Client: Which surface does the binder cover on my target, a Nif11-like leader peptide family natural product from Eubacteriales?

The target sequence is: MATKEETKKIALKAIEDDAFRAELEKDPAKAASSIGITLSAEDVEAIKNQVESAKSAGSRESKSIFFI

My starting nanobody is: QVQLVESGGGSVQAGGSLRLSCAASGTKFPLYAMGWFRQAPGKEREGVAALHLQFGFTYYADSVKGRFTVSLDNAKNTVYLQMNSLKPEDTALYYCAAGQGNPDSPGPFGYIIYWGQGTQVTVSA

Backbone model:
């Protein structure tokens, strides 16, 4: 499981950097690794589930502060 | 199920102030985050301000920093958005949102997100 500090880094980066957010949605493990964070399999699945839920809700998540 | 009830929207002239409220009910605890989003006509919905209770930080969009303040009254499970120095470009439908921990997806990324119905804010030049 990502630590509290690691989770915060991912969330803030995703908010401020659209390219990072797009990569996080596409490949969470790769995106996290690019900023020095190794996600657990559980963390990766949780992020994927949030992304799929957001897609089902339409485009409202495209510029959201989606950090899970 | 969490229910979010927004209030405080309305019309105001530029330079004015409004305070939005969002009361959360139907939840025991914990809520991991509460915040505000807005959507103006012809634009995508965007995050405005949030309290990230799980992480202990506060978020503000650059366009509202120094003018808007998000706060929480724990006793009432109510999040507020104080909006000062309002501009016509702040005109939008404002939504409250809350994130609750999801027992089926434990860990820091396992949220269930609930949305309010929105409250209109209109700022006249």
């Amino acid at each position: 499981m990502a630590t509290k500090e690691e989770t915060k880094k991912i969330a803030l980066k995703a908010i401020e950097d659209d390219a990072f957010r797009a990569e996080l949605e596409k490949d969470p493990a790769k995106a996290a690794s690019s900023i020095g964070i190794t996600l657990s399999a559980e963390d990766v699945e949780a992020i994927k589930n949030q992304v799929e839920s957001a897609k089902s809700a339409g485009s409202r998540e495209s510029k959201s502060i989606f950090f899970i | 199920q969490v229910q979010l009830v927004e209030s405080g929207g309305g019309s105001v002239q530029a330079g004015g102030s409004l305070r939005l409220s969002c009361a959360a009910s139907g939840t025991k605890f914990p809520l991991y985050a509460m915040g505000w989003f807005r959507q103006a006509p012809g634009k995508e919905r965007e995050g405005v301000a949030a309290l990230h209770l799980q992480f202990g930080f506060t978020y503000y969009a650059d366009s509202v920093k120094g003018r808007f303040t998000v706060s929480l009254d724990n006793a009432k499970n109510t999040v507020y958005l104080q909006m000062n120095s309002l501009k016509p470009e702040d005109t939008a439908l404002y939504y409250c949102a809350a994130g609750q921990g999801n027992p089926d997806s434990p860990g820091p990324f396992g949220y269930i997100i609930y949305w309010g119905q929105g409250t209109q804010v209109t700022v006249s030049a």

Consultant: The surface in question combines helices with loop segments, though the starting design has no reliable pose on it. All structures and outcomes here are computed, so each verdict comes from prediction rather than an assay. Numbering is sequential along each chain, not an antibody scheme. Mutations are always in the nanobody, and each round is compared with the incumbent, the best design so far.

Client: Would I regret ordering P108V, F109L and Y111E together?

Consultant: Probably; predicted binding gets worse. These CDR3 mutations replace a rigid proline and two aromatic rings. Neither version has a dependable pose, so contacts cannot explain the loss.

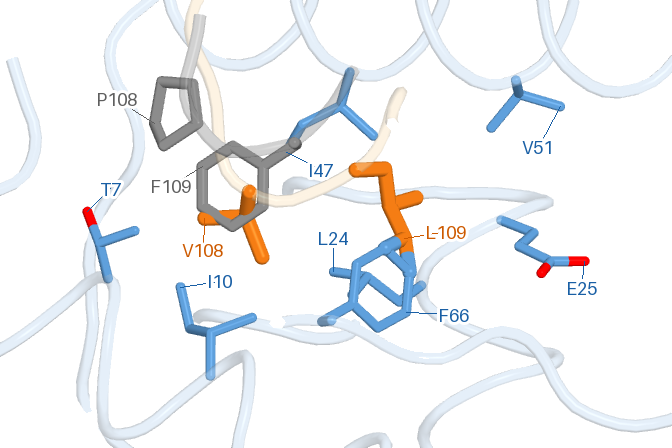
F109L and P108V near target Thr7, Ile10 and Ile47, old binder overlaid on the new pose, with old side chains gray, new ones orange and target residues blue. In every panel, a dashed line is a polar contact in that particular model; the text counts only contacts that most of the models share.

Client: Is the G107F and Y111I variant predicted to bind more tightly than the incumbent?

Consultant: No, less tightly in the prediction. CDR3 trades a flexible glycine for a bulky ring and a tyrosine for a branched side chain, and its placement remains uncertain.

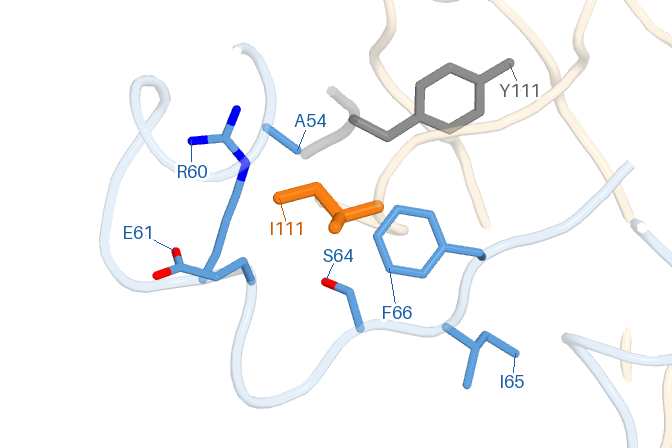
Y111I near target Arg60, Ile65 and Phe66, old binder overlaid on the new pose.

Client: Could F55L, F109Y and Y111E weaken the interaction?

Consultant: Yes, they are predicted to weaken it. CDR2 loses a ring and CDR3 becomes more polar. With no settled pose, I cannot single out a cause.

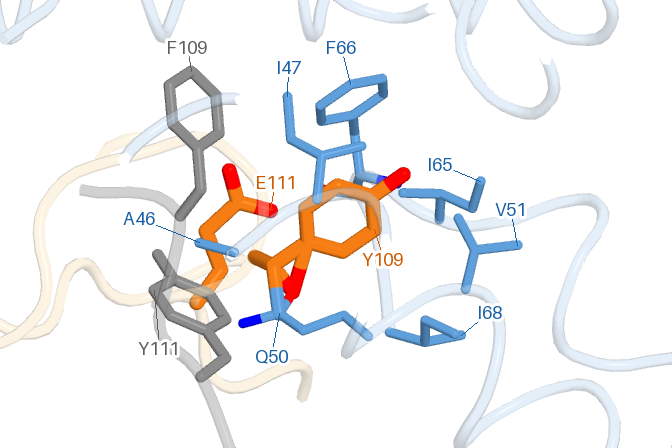
F109Y and Y111E near target Ile47, Gln50 and Phe66.

Client: Do F57P and G110L make a better or a worse binder?

Consultant: A worse one, as modelled. Proline in CDR2 and leucine in CDR3 both restrict the backbone, but there are no trustworthy contacts to interpret.

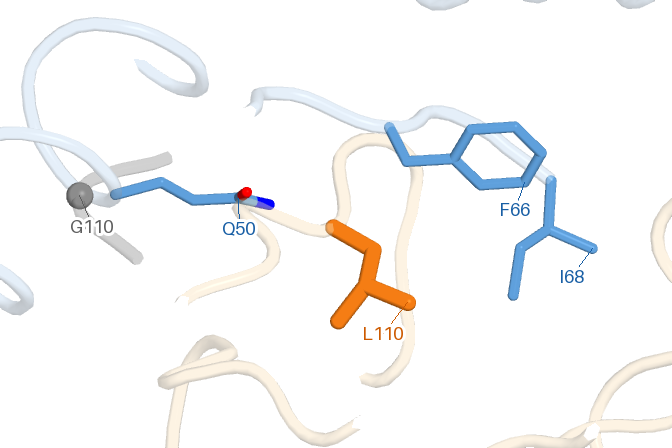
G110L near target Gln50, Phe66 and Ile68, old binder overlaid on the new pose.

Client: Would I regret ordering F57L, S105D and G110E?

Consultant: Probably; computed binding falls. CDR2 loses an aromatic ring and CDR3 gains two acidic groups, with the pose still unresolved.

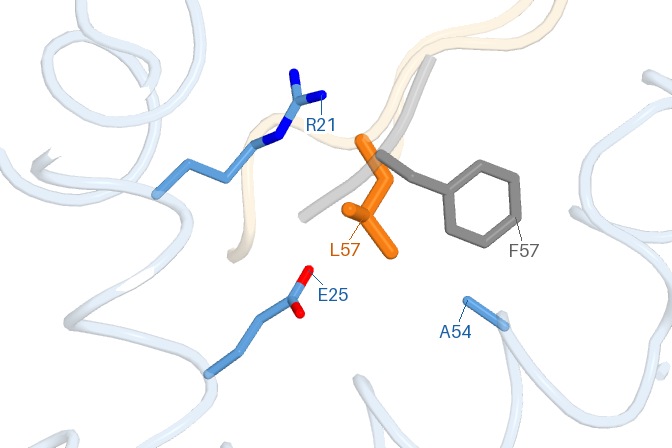
F57L near target Arg21, Glu25 and Ala54, old binder overlaid on the new pose.

Client: Should P108K with F109Y give tighter predicted binding?

Consultant: No, the prediction is weaker. The pair puts a positive charge and a hydroxyl on a nonpolar stretch of CDR3, and no credible pose emerges to show why that hurts.

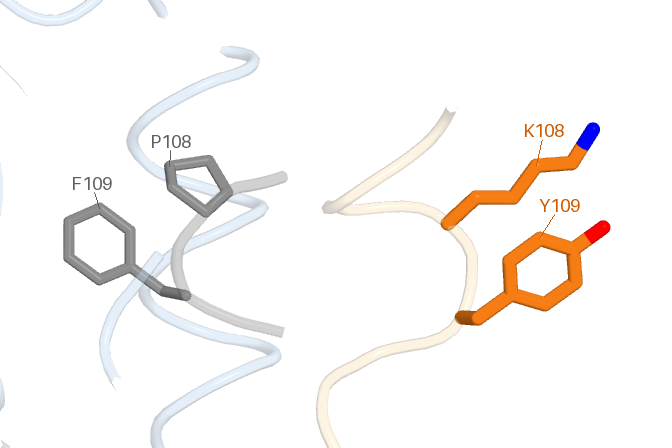
P108K and F109Y, old binder overlaid on the new pose, with no target residue near enough to draw.

Client: Could Y59F weaken the interaction?

Consultant: Unlikely; it is predicted to stay similar. Removing this CDR2 hydroxyl leaves the docking as uncertain as before, and the mutation is not kept.

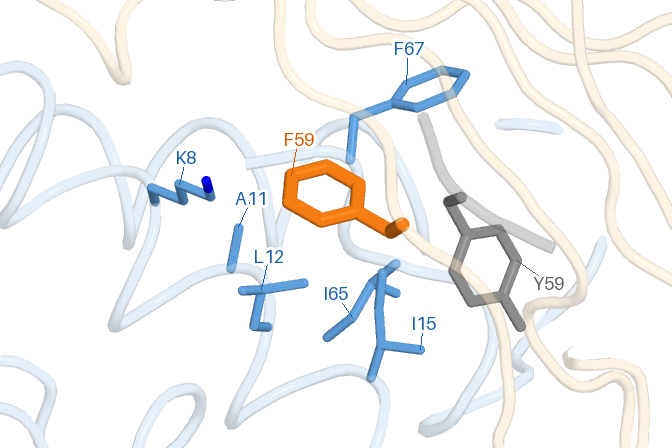
Y59F near target Leu12, Ile15 and Phe67.

Client: Is the binder better or worse with H52N, N102V and Y111L?

Consultant: Worse, by prediction. CDR2 gets a smaller polar residue and CDR3 two aliphatic ones, again without interpretable contacts. The starting design remains the incumbent.

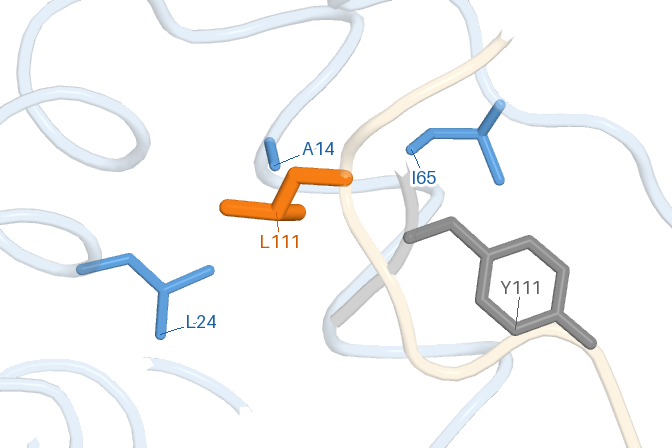
Y111L near target Ala14, Leu24 and Ile65, old binder overlaid on the new pose.

Client: Is F55L with G107S something I'd regret ordering?

Consultant: No, predicted binding improves, and a defined pose appears. Leu55 in CDR2 rests against the target's Thr7 and Lys8, while Ser107 in CDR3 hydrogen-bonds to its Asp43. Leucine suits the nonpolar parts of those helix residues, and a hydroxyl suits a carboxylate. Neither mutation is tested alone, so they share the credit, and both enter the new incumbent.

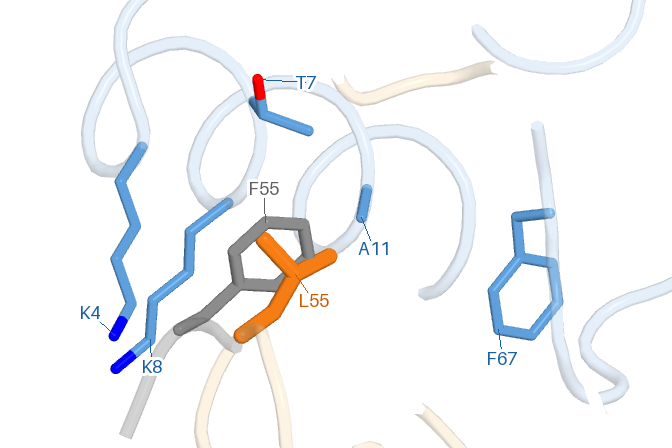
F55L near target Lys4, Thr7, Lys8 and Ala11.

Client: Does adding A33W and F109Y tighten predicted binding?

Consultant: No, it is predicted to be far weaker, and the pose becomes unreliable. The incumbent's Phe109 nestles among target Thr7, Ile10, Leu39, Asp43, Ile47 and Ile68, a largely nonpolar site that may resent a hydroxyl. Ala33 in CDR1 has no consistent target contact, but tryptophan there could crowd its neighbours. Either could be responsible.

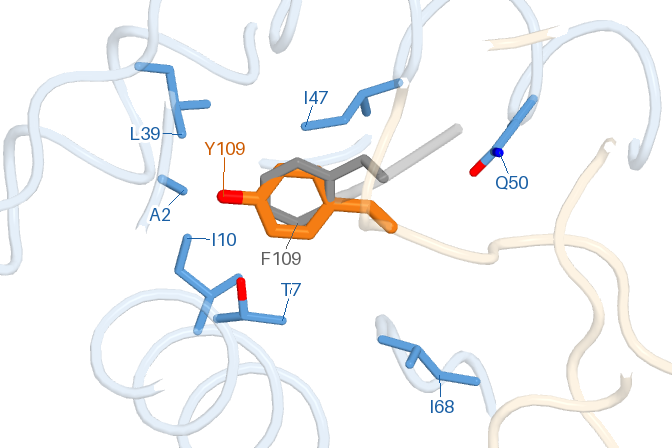
F109Y near target Thr7, Ile10, Leu39 and Ile47.

Client: Could A50I, A97M and S107K weaken the interaction?

Consultant: Yes, the predictions say so, and the pose is no longer clear. The binder's Ala50 in CDR2 and Ala97 in CDR3 have no stable contact to lose, whereas Ser107 bonds to target Asp43. Lysine might seem a natural partner for aspartate, but it could be too long, or the enlarged alanines could be at fault.

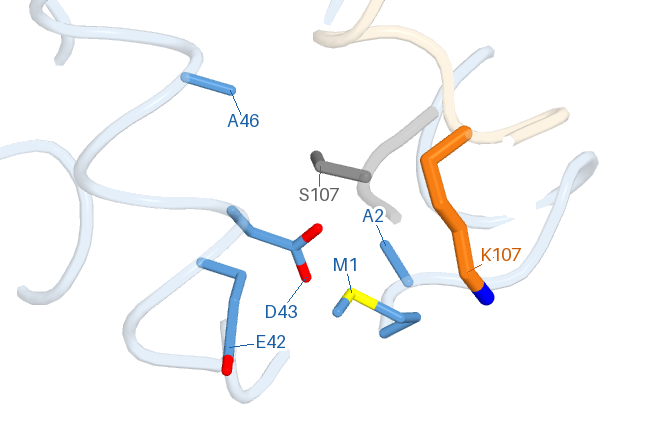
S107K near target Glu42, Asp43 and Ala46, variant overlaid on the earlier pose.

Client: Does F109G alone make a better or a worse binder?

Consultant: A far worse one, as computed, with no dependable pose left. Glycine removes the ring that lies against target Ile10, Leu39 and Ile47 and also loosens the loop. I infer that the binder's Phe109 is a hydrophobic anchor.

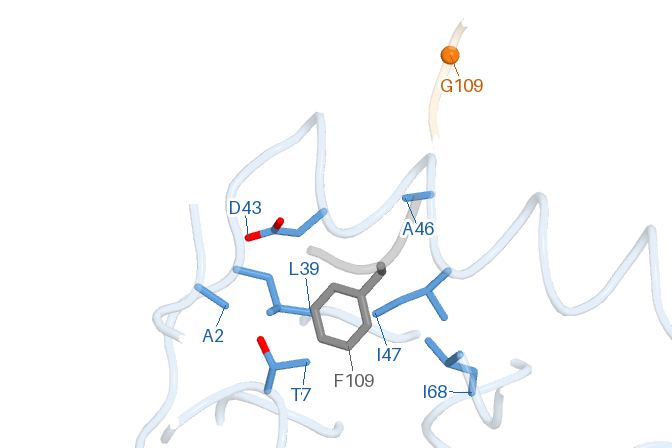
F109G near target Thr7, Leu39 and Ile47, variant overlaid on the earlier pose.

Client: Would I regret ordering S107Y?

Consultant: Probably; predicted binding gets much worse, and the docking turns uncertain. Tyrosine keeps a hydroxyl but holds it at the end of a large ring. The serine's hydrogen bond to target Asp43 seems to need a short side chain.

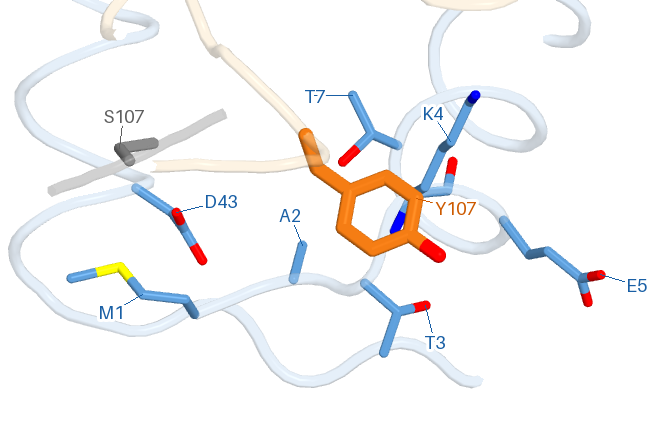
S107Y near target Met1, Ala2 and Asp43, variant overlaid on the earlier pose.

Client: Do A33V, G35Y and P108I give tighter modelled binding than the incumbent?

Consultant: No, far weaker in the prediction, and the pose is lost. The binder's Pro108 lies against target Ala2 and Thr7, while Ala33 and Gly35 in CDR1 make no lasting contact. Extra bulk there may disturb the nanobody itself, so I cannot pin this on isoleucine.

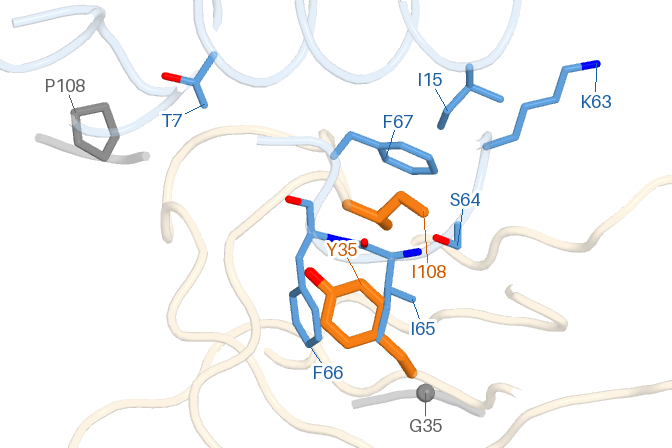
P108I and G35Y with target Thr7, Ile65, Phe66 and Phe67, variant overlaid on the earlier pose.

Client: Could P108L weaken the interaction?

Consultant: Unlikely; it is predicted to strengthen it. Where proline meets target Ala2 and Thr7, leucine meets Lys4 and Thr7. Its longer reach plausibly lets it lie along the lysine's hydrocarbon stem. Valine, lysine and isoleucine here all come with other mutations, so they offer no clean comparison. P108L joins the incumbent.

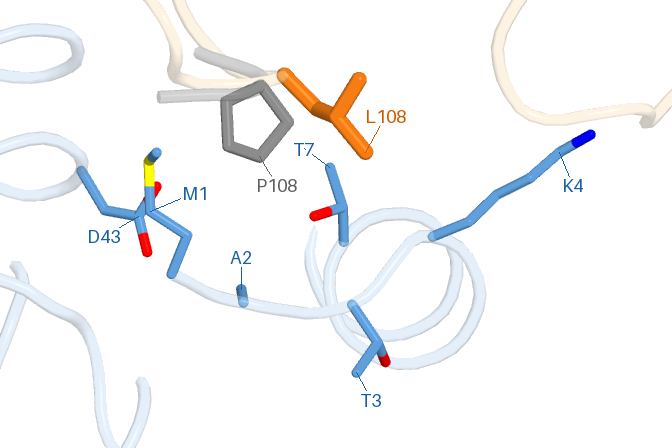
P108L near target Ala2, Lys4 and Thr7.

Client: Better or worse with A97S?

Consultant: Neither; predicted binding stays comparable. In this incumbent Ala97 touches target Phe67, and serine does too. The binder's Tyr32 gains packing and a hydrogen bond to the backbone of target Ile68, and its Ile113 reaches Phe67. Those additions bring no clear benefit, so alanine stays.

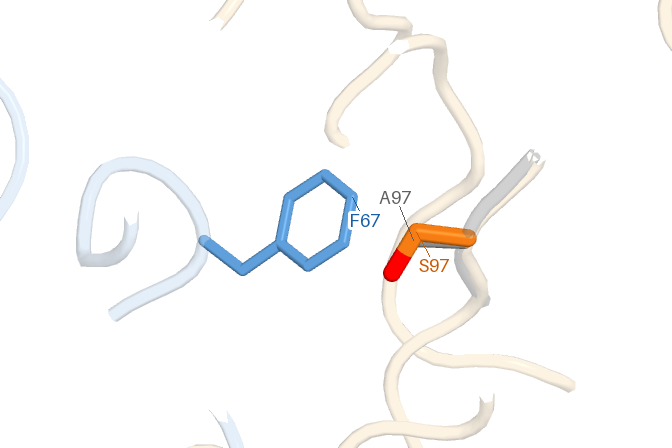
A97S near target Phe67, old binder overlaid on the new pose.

Client: Would I regret ordering M34L, G56D and G110A?

Consultant: No, computed binding improves. Position 34 in CDR1 only grazes target Phe67, before and after. In CDR2, Gly56 brushes target Lys8, and aspartate brushes both Lys4 and Lys8, a compatible charge though no salt bridge. In CDR3, Gly110 skims target Ala46 and Gln50, whereas Ala110 hydrogen-bonds to Gln50 through its backbone. Alanine may steady the loop, but the gain belongs to the trio, and all are carried forward.

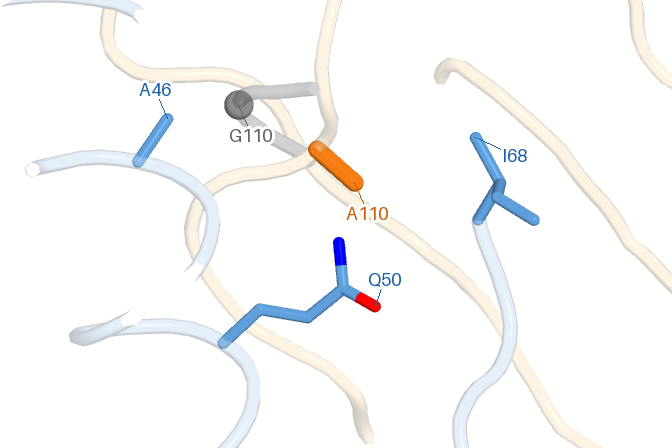
G110A near target Ala46, Gln50 and Ile68.

Client: Is the G99K variant predicted to bind more tightly?

Consultant: No, about as tightly in the prediction. Gly99 in CDR3 hardly reaches target Phe67, while lysine lies against Ile68 and hydrogen-bonds to its backbone. The pose moves: the binder's Ala33 and Phe37 gain contact with Ile68 and its Tyr59 with Phe67, but its Phe57 leaves target Ala11. Gains and losses may cancel, and the mutation is not kept.

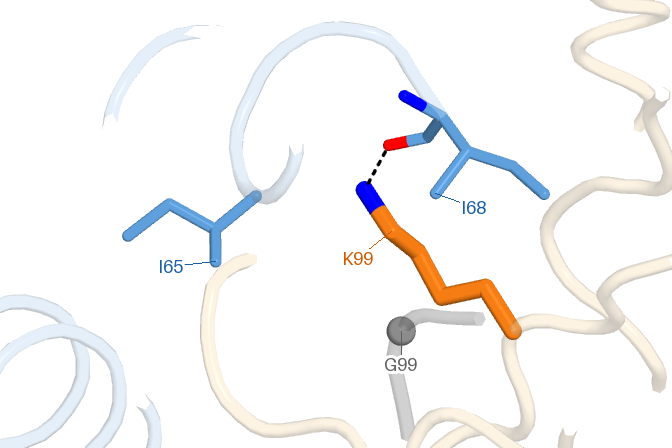
G99K near target Ile65 and Ile68.

Client: Which design is best overall?

Consultant: The one carrying M34L, F55L, G56D, G107S, P108L and G110A. Its predicted binding is far better than the start's, though the modelled interface is only moderately certain.

Its sequence is: QVQLVESGGGSVQAGGSLRLSCAASGTKFPLYALGWFRQAPGKEREGVAALHLQLDFTYYADSVKGRFTVSLDNAKNTVYLQMNSLKPEDTALYYCAAGQGNPDSPSLFAYIIYWGQGTQVTVSA

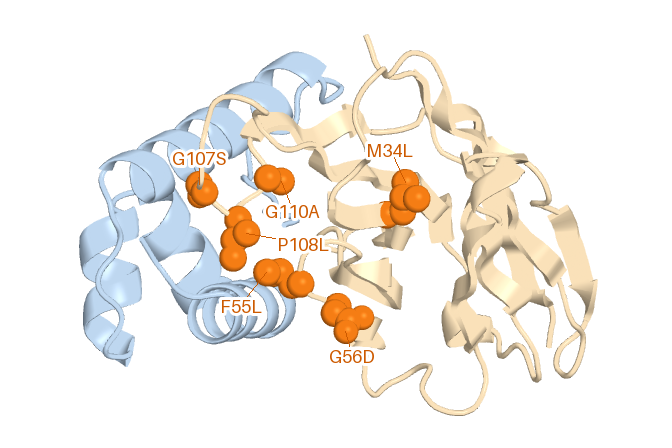
The whole final complex, target pale blue and binder pale orange, with side chains that differ from the start as orange spheres.

Client: What does this target want from a binder?

Consultant: The predictions favor a CDR3 with phenylalanine at 109, set among target Thr7, Ile10, Leu39 and Ile47. Beside it they favor a small hydrogen-bonding residue at 107 for target Asp43, and leucine at 108 for Lys4 and Thr7. The binder's Ala110, Tyr111 and Ile113 then use their backbones to bond with target Gln50, Asn49 and Ser53.

In CDR2, the favored design has nonpolar or aromatic side chains along the target's first helix: Leu55 on Thr7 and Lys8, Phe57 on Lys8, Ala11 and Leu12, and Tyr59 on Ile15. At the target's tail, Phe67 rests against the binder's Ala33, Phe37, Ala50 and Ala97, and Lys63 forms a salt bridge with framework Glu44.

The clearest things to avoid are removing the ring at 109 and putting a bulky ring at 107. Enlarging the small residues around target Phe67 or replacing the binder's Tyr111 also fares poorly in the predictions, though only ever in combination with other mutations. Extra contacts with the target's tail bring no clear predicted gain.